Design review of a minibinder against a DUF2314 domain-containing protein

The starting design is a helical minibinder of 63 residues, directed at a DUF2314 domain-containing protein from Pseudomonadota.

Starting design: QELAKEMSIKELIKLGEKEVEYMPPPYRESGKKLLKKLKKMSEKEPEKAKQIFLNNFPAFEQR

Target, possibly a single domain of the full protein: MEATLADINRDGWELDDAEAIHNEFPTSFWLPPRDARNSLQAQQLVKLIFRIVATDERGAEEVCVERMWVIVKGRVGNLYIGQLDNAPYCTDRIQAGMEVCFLPNHVIYIYNSGNHREGS

The binder engages through its second and third helices and adjoining loops. Its Pro24, Pro25, Pro26 and Tyr27 cover a largely nonpolar patch that includes target Ile21, Phe25 and Phe29. Binder Leu34, Lys37 and Ile52 gather around target Tyr89, while binder Asn55, Asn56 and Glu61 make polar contacts in the region of target Lys47, Arg67 and Trp69. All structures and effects on binding described here come from computation, not experiment.

1. Met7Leu/Gln62Lys ranks level with the starting design, which remains the incumbent. Both positions lie in binder loops and make no lasting target contact before or after, which probably explains why even an added charge matters little.

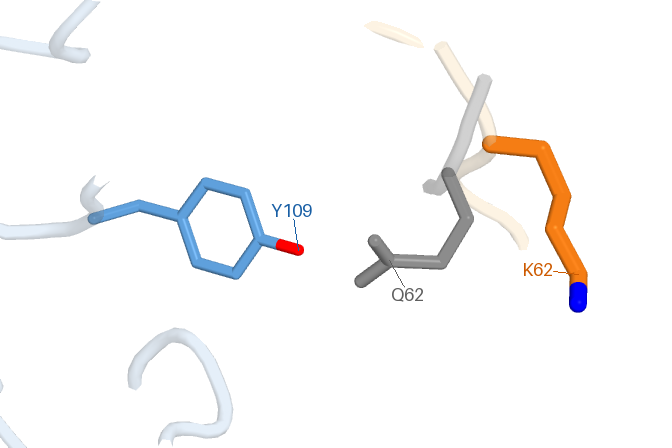
Gln62Lys and target Tyr109, with the old side chain gray, the new one orange and the target blue, as in all close-ups. Here and below, any dashes link polar atoms that lie close in one sampled model; the description keeps to bonds found in a majority of the models.

2. Ser30Thr/Gln62Thr is predicted to be tolerated, without gain, and is not kept. In helix 2, threonine retains serine's hydroxyl and rests on the same target Val65, so its extra methyl group appears to add little. Binder position 62 still has no steady partner.

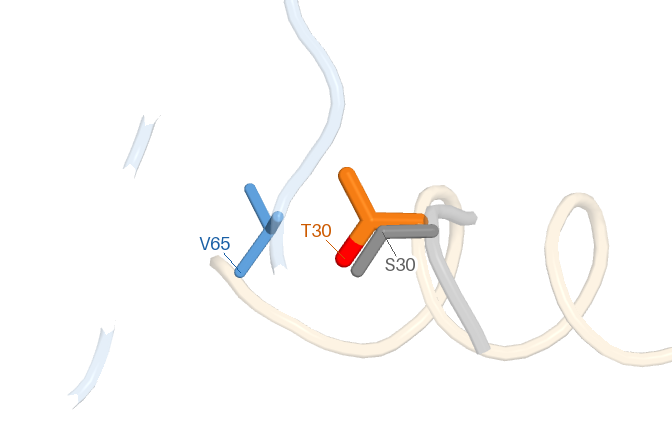
Ser30Thr beside target Val65.

3. Tyr27Arg ranks far lower. In helix 2 of the incumbent, the tyrosine hydrogen-bonds to target Asp16 and packs against it and target Ile21, Phe29, Ile49 and Val65. Arginine could in principle pair with the aspartate, but its flexible, charged side chain probably suits the hydrophobic surroundings poorly. The variant cannot be placed reliably on the target.

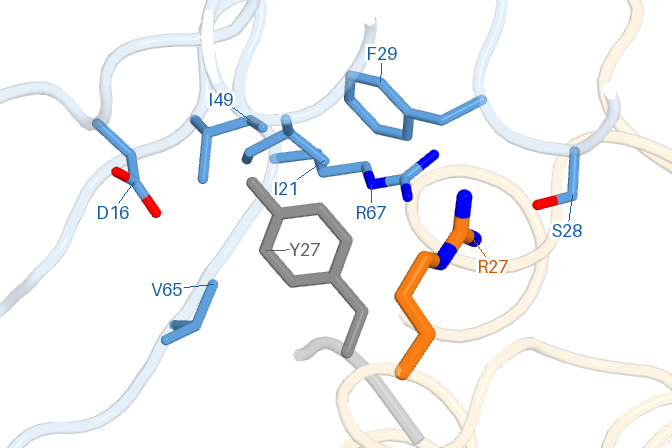
Tyr27Arg among target Asp16, Ile21, Phe29, Ile49 and Val65.

4. Gln62Lys alone leaves the ranking essentially unchanged and is set aside. This time the loop lysine reaches target Arg117, where glutamine has no stable contact, but the meeting of two positive side chains brings no evident benefit.

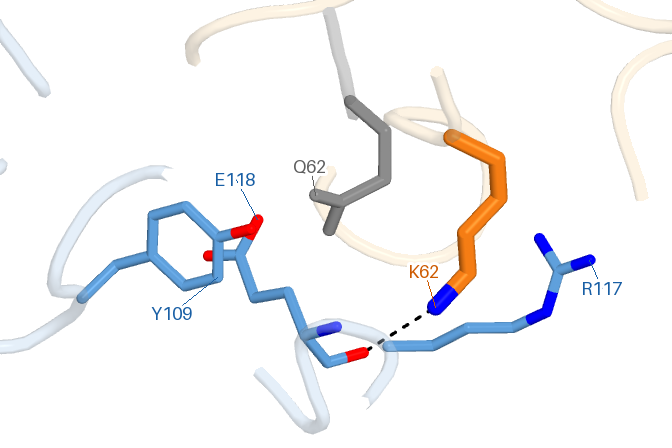
Gln62Lys with target Tyr109, Arg117 and Glu118.

5. Lys37Gln/Asn55Glu is predicted to be severely damaging. In the incumbent, Lys37 of helix 2 lies against target Tyr89, and Asn55 of helix 3 hydrogen-bonds to target Trp69 and, through its backbone, to target Lys47. The variant has no dependable pose. Losing the lysine, introducing a longer acidic side chain, or both could be responsible.

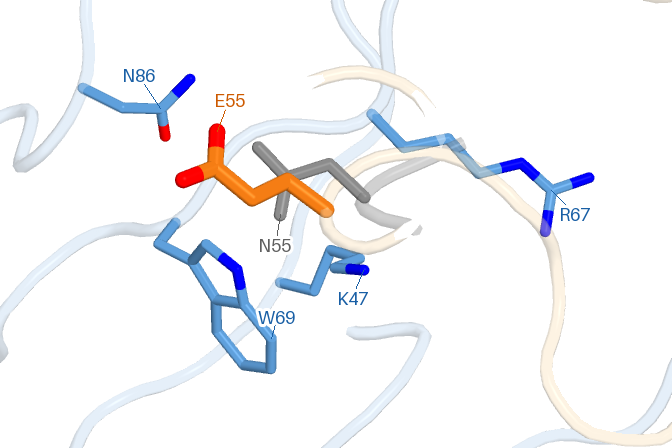
Asn55Glu overlaid on the incumbent's pose, with target Lys47, Arg67, Trp69 and Asn86.

6. Leu54Phe ranks higher and becomes the incumbent. This helix 3 position only grazes target Lys47 with either side chain, so direct contacts do not explain the advantage of the larger aromatic ring.

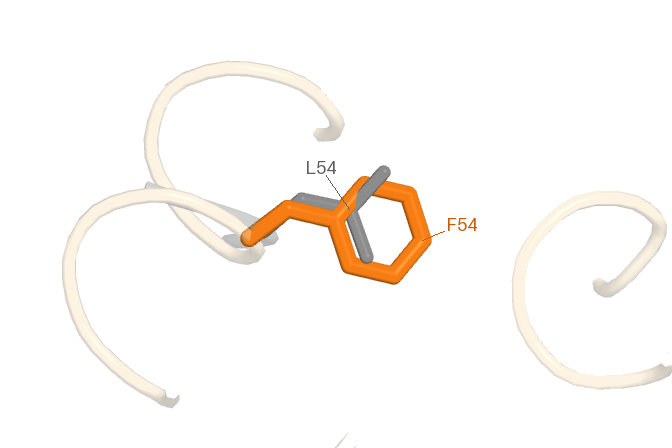
Leu54Phe, with no target residue close enough to draw.

7. Pro26Gln/Glu61Arg is far inferior by the score. Binder Pro26, early in helix 2, sits against target Ile21 and Phe25, and glutamine replaces its rigid nonpolar ring with a flexible polar chain. Binder Glu61, in a loop, lies near the like-charged target Glu118, so reversing its charge might seem helpful. Yet no convincing complex emerges, and the two effects cannot be separated.

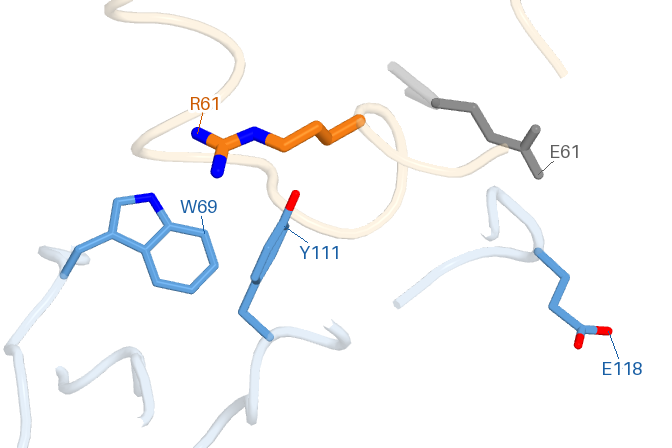
Glu61Arg with target Trp69, Tyr111 and Glu118.

8. Glu2Ile/Asn55Asp falls far below the incumbent, and its placement is uncertain. Binder Glu2, in a loop, merely brushes target Ser120, whereas Asn55 hydrogen-bonds to target Lys47 and Trp69. Aspartate keeps asparagine's size but trades its side-chain donor for a negative charge. Together with variant 5, this suggests that an acid is unwelcome here, although neither variant isolates it.

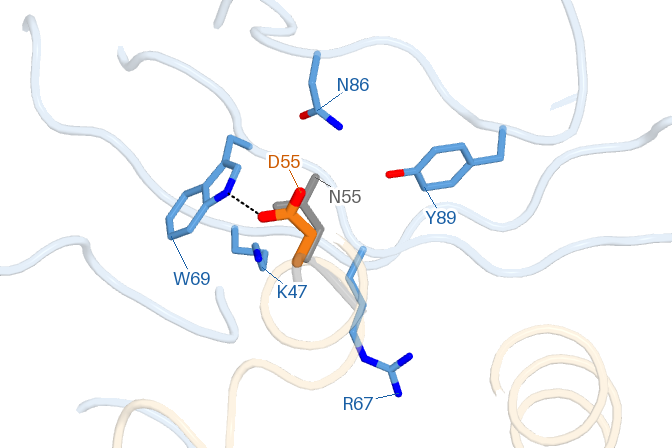
Asn55Asp with target Lys47, Arg67, Trp69, Asn86 and Tyr89.

9. For Ile52Arg, the predicted damage is large. The helix 3 isoleucine packs against target Tyr89, while arginine only skims target Ala87, Pro88 and Tyr89. The likely cost is the loss of a compact hydrophobic partner for that aromatic ring.

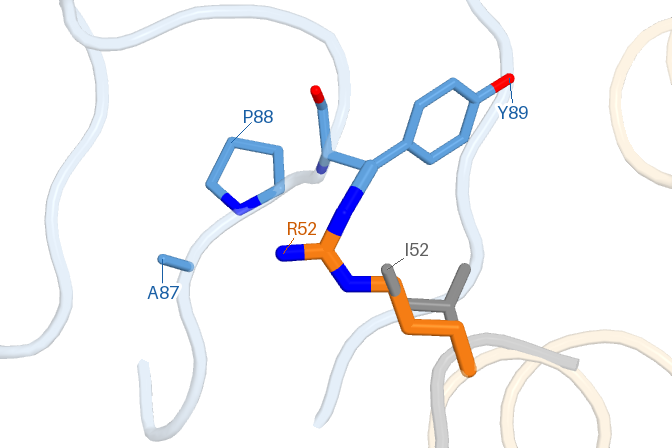
Ile52Arg beside target Ala87, Pro88 and Tyr89.

10. Tyr27Ala ranks much lower, with no trustworthy pose. A methyl group can neither replace tyrosine's hydrogen bond to target Asp16 nor span target Ile21, Phe29, Ile49 and Val65. Since alanine adds no charge, losing the tyrosine itself appears sufficient to undermine the modelled interface.

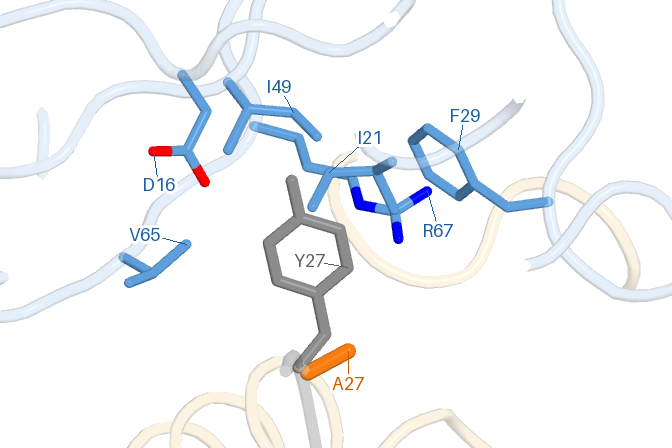
Tyr27Ala overlaid on the incumbent's pose, among target Asp16, Ile21, Phe29, Ile49 and Val65.

11. Met23Phe/Pro24Ala is predicted to be advantageous, and both loop changes join Leu54Phe in the incumbent. Phenylalanine meets target Ser120, where methionine has no steady contact. Alanine keeps proline's contact with target Phe25, gives up target Ile21 and Phe29, and forms a backbone-to-backbone hydrogen bond with Ser120. Removing proline frees a backbone NH and loosens the loop, which may allow this bond. Elsewhere, binder Lys33 gains a salt bridge to target Glu62, and binder Tyr27 stops packing against target Asp16 but keeps its hydrogen bond. Neither change can take sole credit.

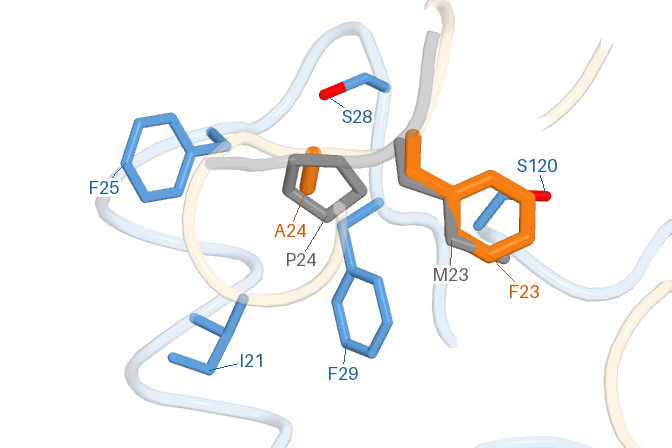
Met23Phe/Pro24Ala with target Ile21, Phe25, Ser28, Phe29 and Ser120.

12. By the score, Tyr27Val/Asn56Lys is greatly inferior. Valine is hydrophobic but short, and has no hydroxyl for target Asp16. In helix 3, lysine replaces an asparagine that lies against target Arg67 and hydrogen-bonds to its backbone, potentially bringing like charges together. Either could contribute, but the variant's binding arrangement is unresolved.

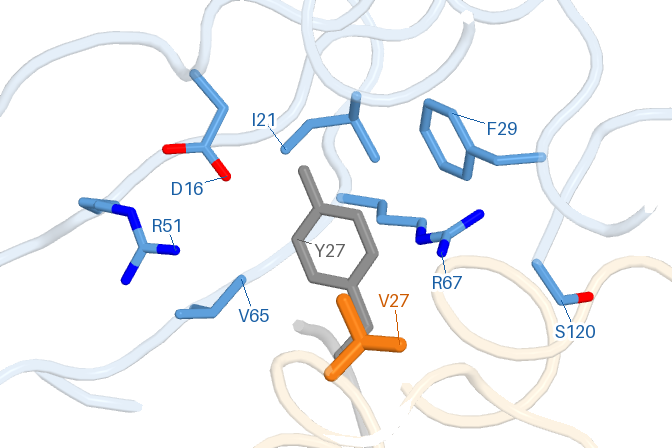
Tyr27Val overlaid on the incumbent's pose, with target Asp16, Ile21, Phe29, Val65 and Arg67.

13. Glu6Phe is neutral in the ranking, and the incumbent stays. Neither side chain engages the target consistently from this loop. The salt bridge from binder Lys33 to target Glu62 disappears, suggesting that it contributes little.

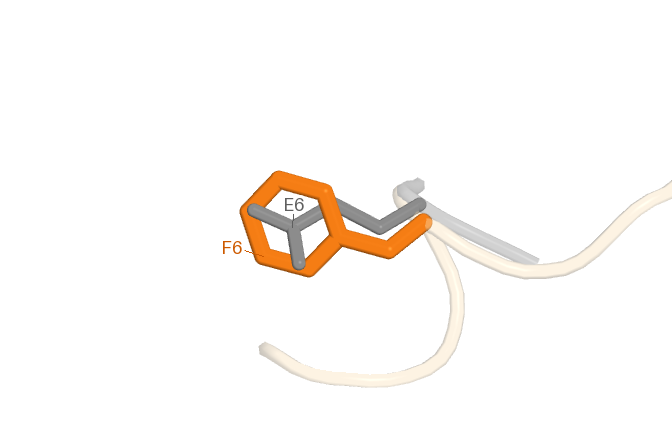
Glu6Phe, with no target residue near enough to show.

14. Tyr27Ile/Ser30Gln drops far down the ranking and yields no reliable complex. Isoleucine offers the nonpolar patch some bulk, but lacks the flat ring and the hydroxyl that reaches target Asp16. Glutamine may also crowd target Val65, where the small serine rests, although the earlier tyrosine replacements make binder position 27 the likelier cause.

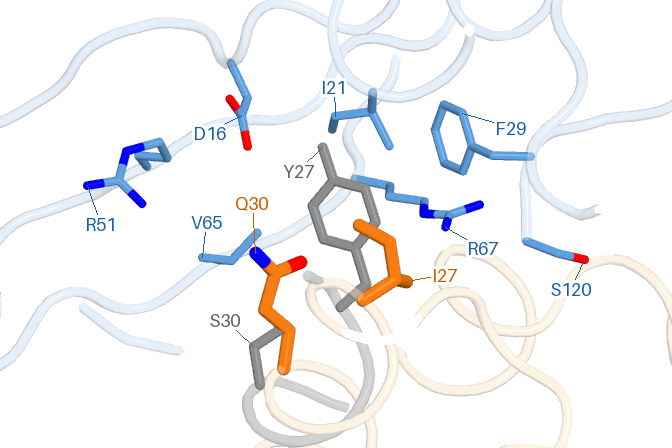
Tyr27Ile/Ser30Gln with target Asp16, Ile21, Phe29, Arg51 and Val65.

15. Ala24His/Asn55Gly is predicted to be tolerated but is not carried forward. Histidine keeps alanine's contacts, adds packing with target Ser28, Phe29 and Ser120, and hydrogen-bonds to Ser28. Glycine retains the backbone bond to target Lys47 but loses the bond to target Trp69. Binder Pro26 also leaves target Phe25, and binder Lys33 loses its salt bridge. Gains and losses may cancel, but the asparagine side chain is dispensable in this setting.

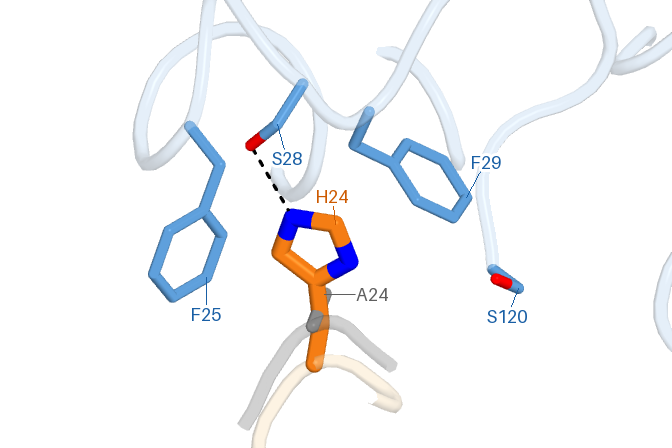
Ala24His with target Phe25, Ser28, Phe29 and Ser120.

16. Phe23Leu/Pro58Ala ranks lower. In the incumbent, these loop residues lean on target Ser120 and Glu118, respectively. Leucine makes only glancing contact with target Arg67, and alanine finds no steady partner. The binder shifts, and its Ala24 loses both target Phe25 and the backbone bond to target Ser120. One or both rings may therefore help position the binder against the end of the target chain.

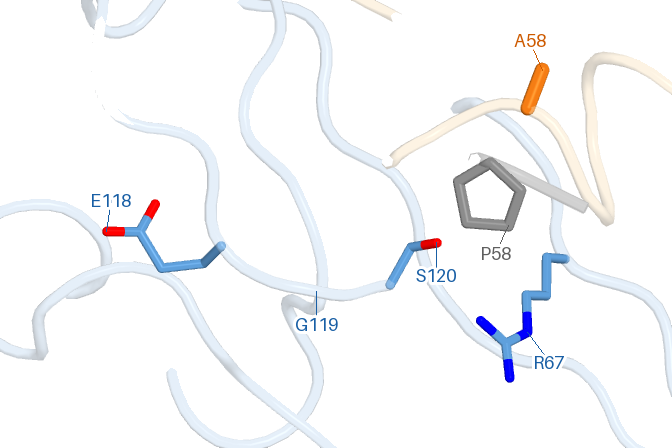
Pro58Ala with target Arg67, Glu118, Gly119 and Ser120.

17. Lys33Arg/Lys37Arg is about equal by the score, so the lysines remain. Both helix 2 changes preserve positive charge. Binder Arg37 repeats lysine's salt bridge to target Glu62 and contact with target Tyr89. Binder Arg33 exchanges the Glu62 salt bridge for a hydrogen bond to the backbone of target Val63, apparently an even trade.

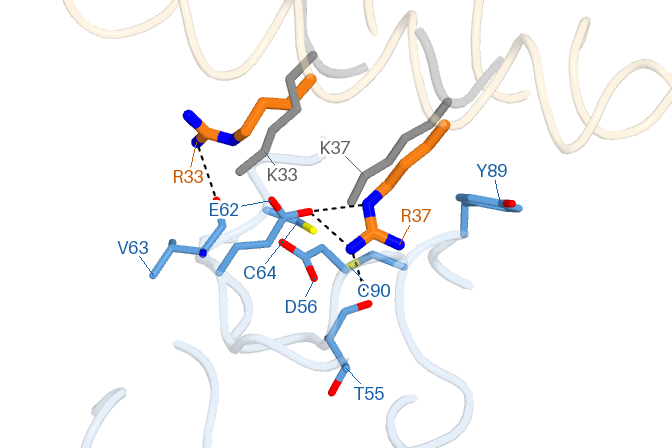
Lys33Arg/Lys37Arg with target Glu62, Val63 and Tyr89.

18. Ala4Pro/Glu6Phe is superior by the score and becomes the incumbent. Neither loop position has a persistent target contact before or after, so the interface offers no explanation. Because Glu6Phe alone is neutral, the gain probably depends on the proline, perhaps through a stiffer loop, either alone or together with the phenylalanine.

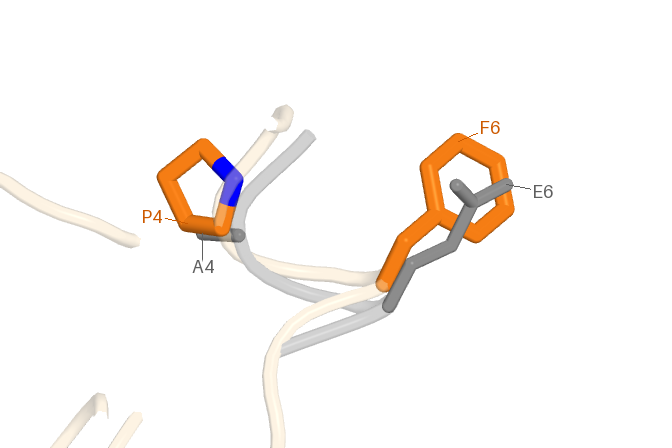
Ala4Pro/Glu6Phe, with no target residue within drawing range.

The best design overall is variant 18, which carries Ala4Pro/Glu6Phe/Met23Phe/Pro24Ala/Leu54Phe. It ranks far higher than the start, and its interface is predicted with confidence.

Final design: QELPKFMSIKELIKLGEKEVEYFAPPYRESGKKLLKKLKKMSEKEPEKAKQIFFNNFPAFEQR

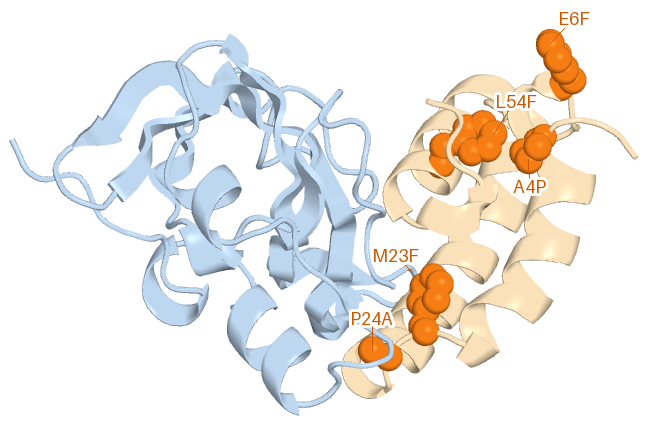
The whole final complex, with the target pale blue, the binder pale orange and side chains that differ from the start as orange spheres.

The predictions most clearly favor tyrosine at binder position 27, with a ring for target Ile21, Phe29, Ile49 and Val65 and a hydroxyl for target Asp16. They also favor hydrophobic isoleucine at binder position 52 against target Tyr89. Paired changes give less direct support to binder Phe23, Ala24 and Pro58 near target Ser120, binder Pro26 on the nonpolar patch, and binder Asn56 at the backbone of target Arg67. Serine or threonine serves at binder position 30, lysine or arginine at 37, and uncharged asparagine or, alongside His24, glycine at 55. Binder Phe54 and the Pro4/Phe6 pair help for reasons the contacts leave open. The predictions argue against replacing binder Tyr27, placing arginine at position 52 and, more tentatively, introducing an acid at 55.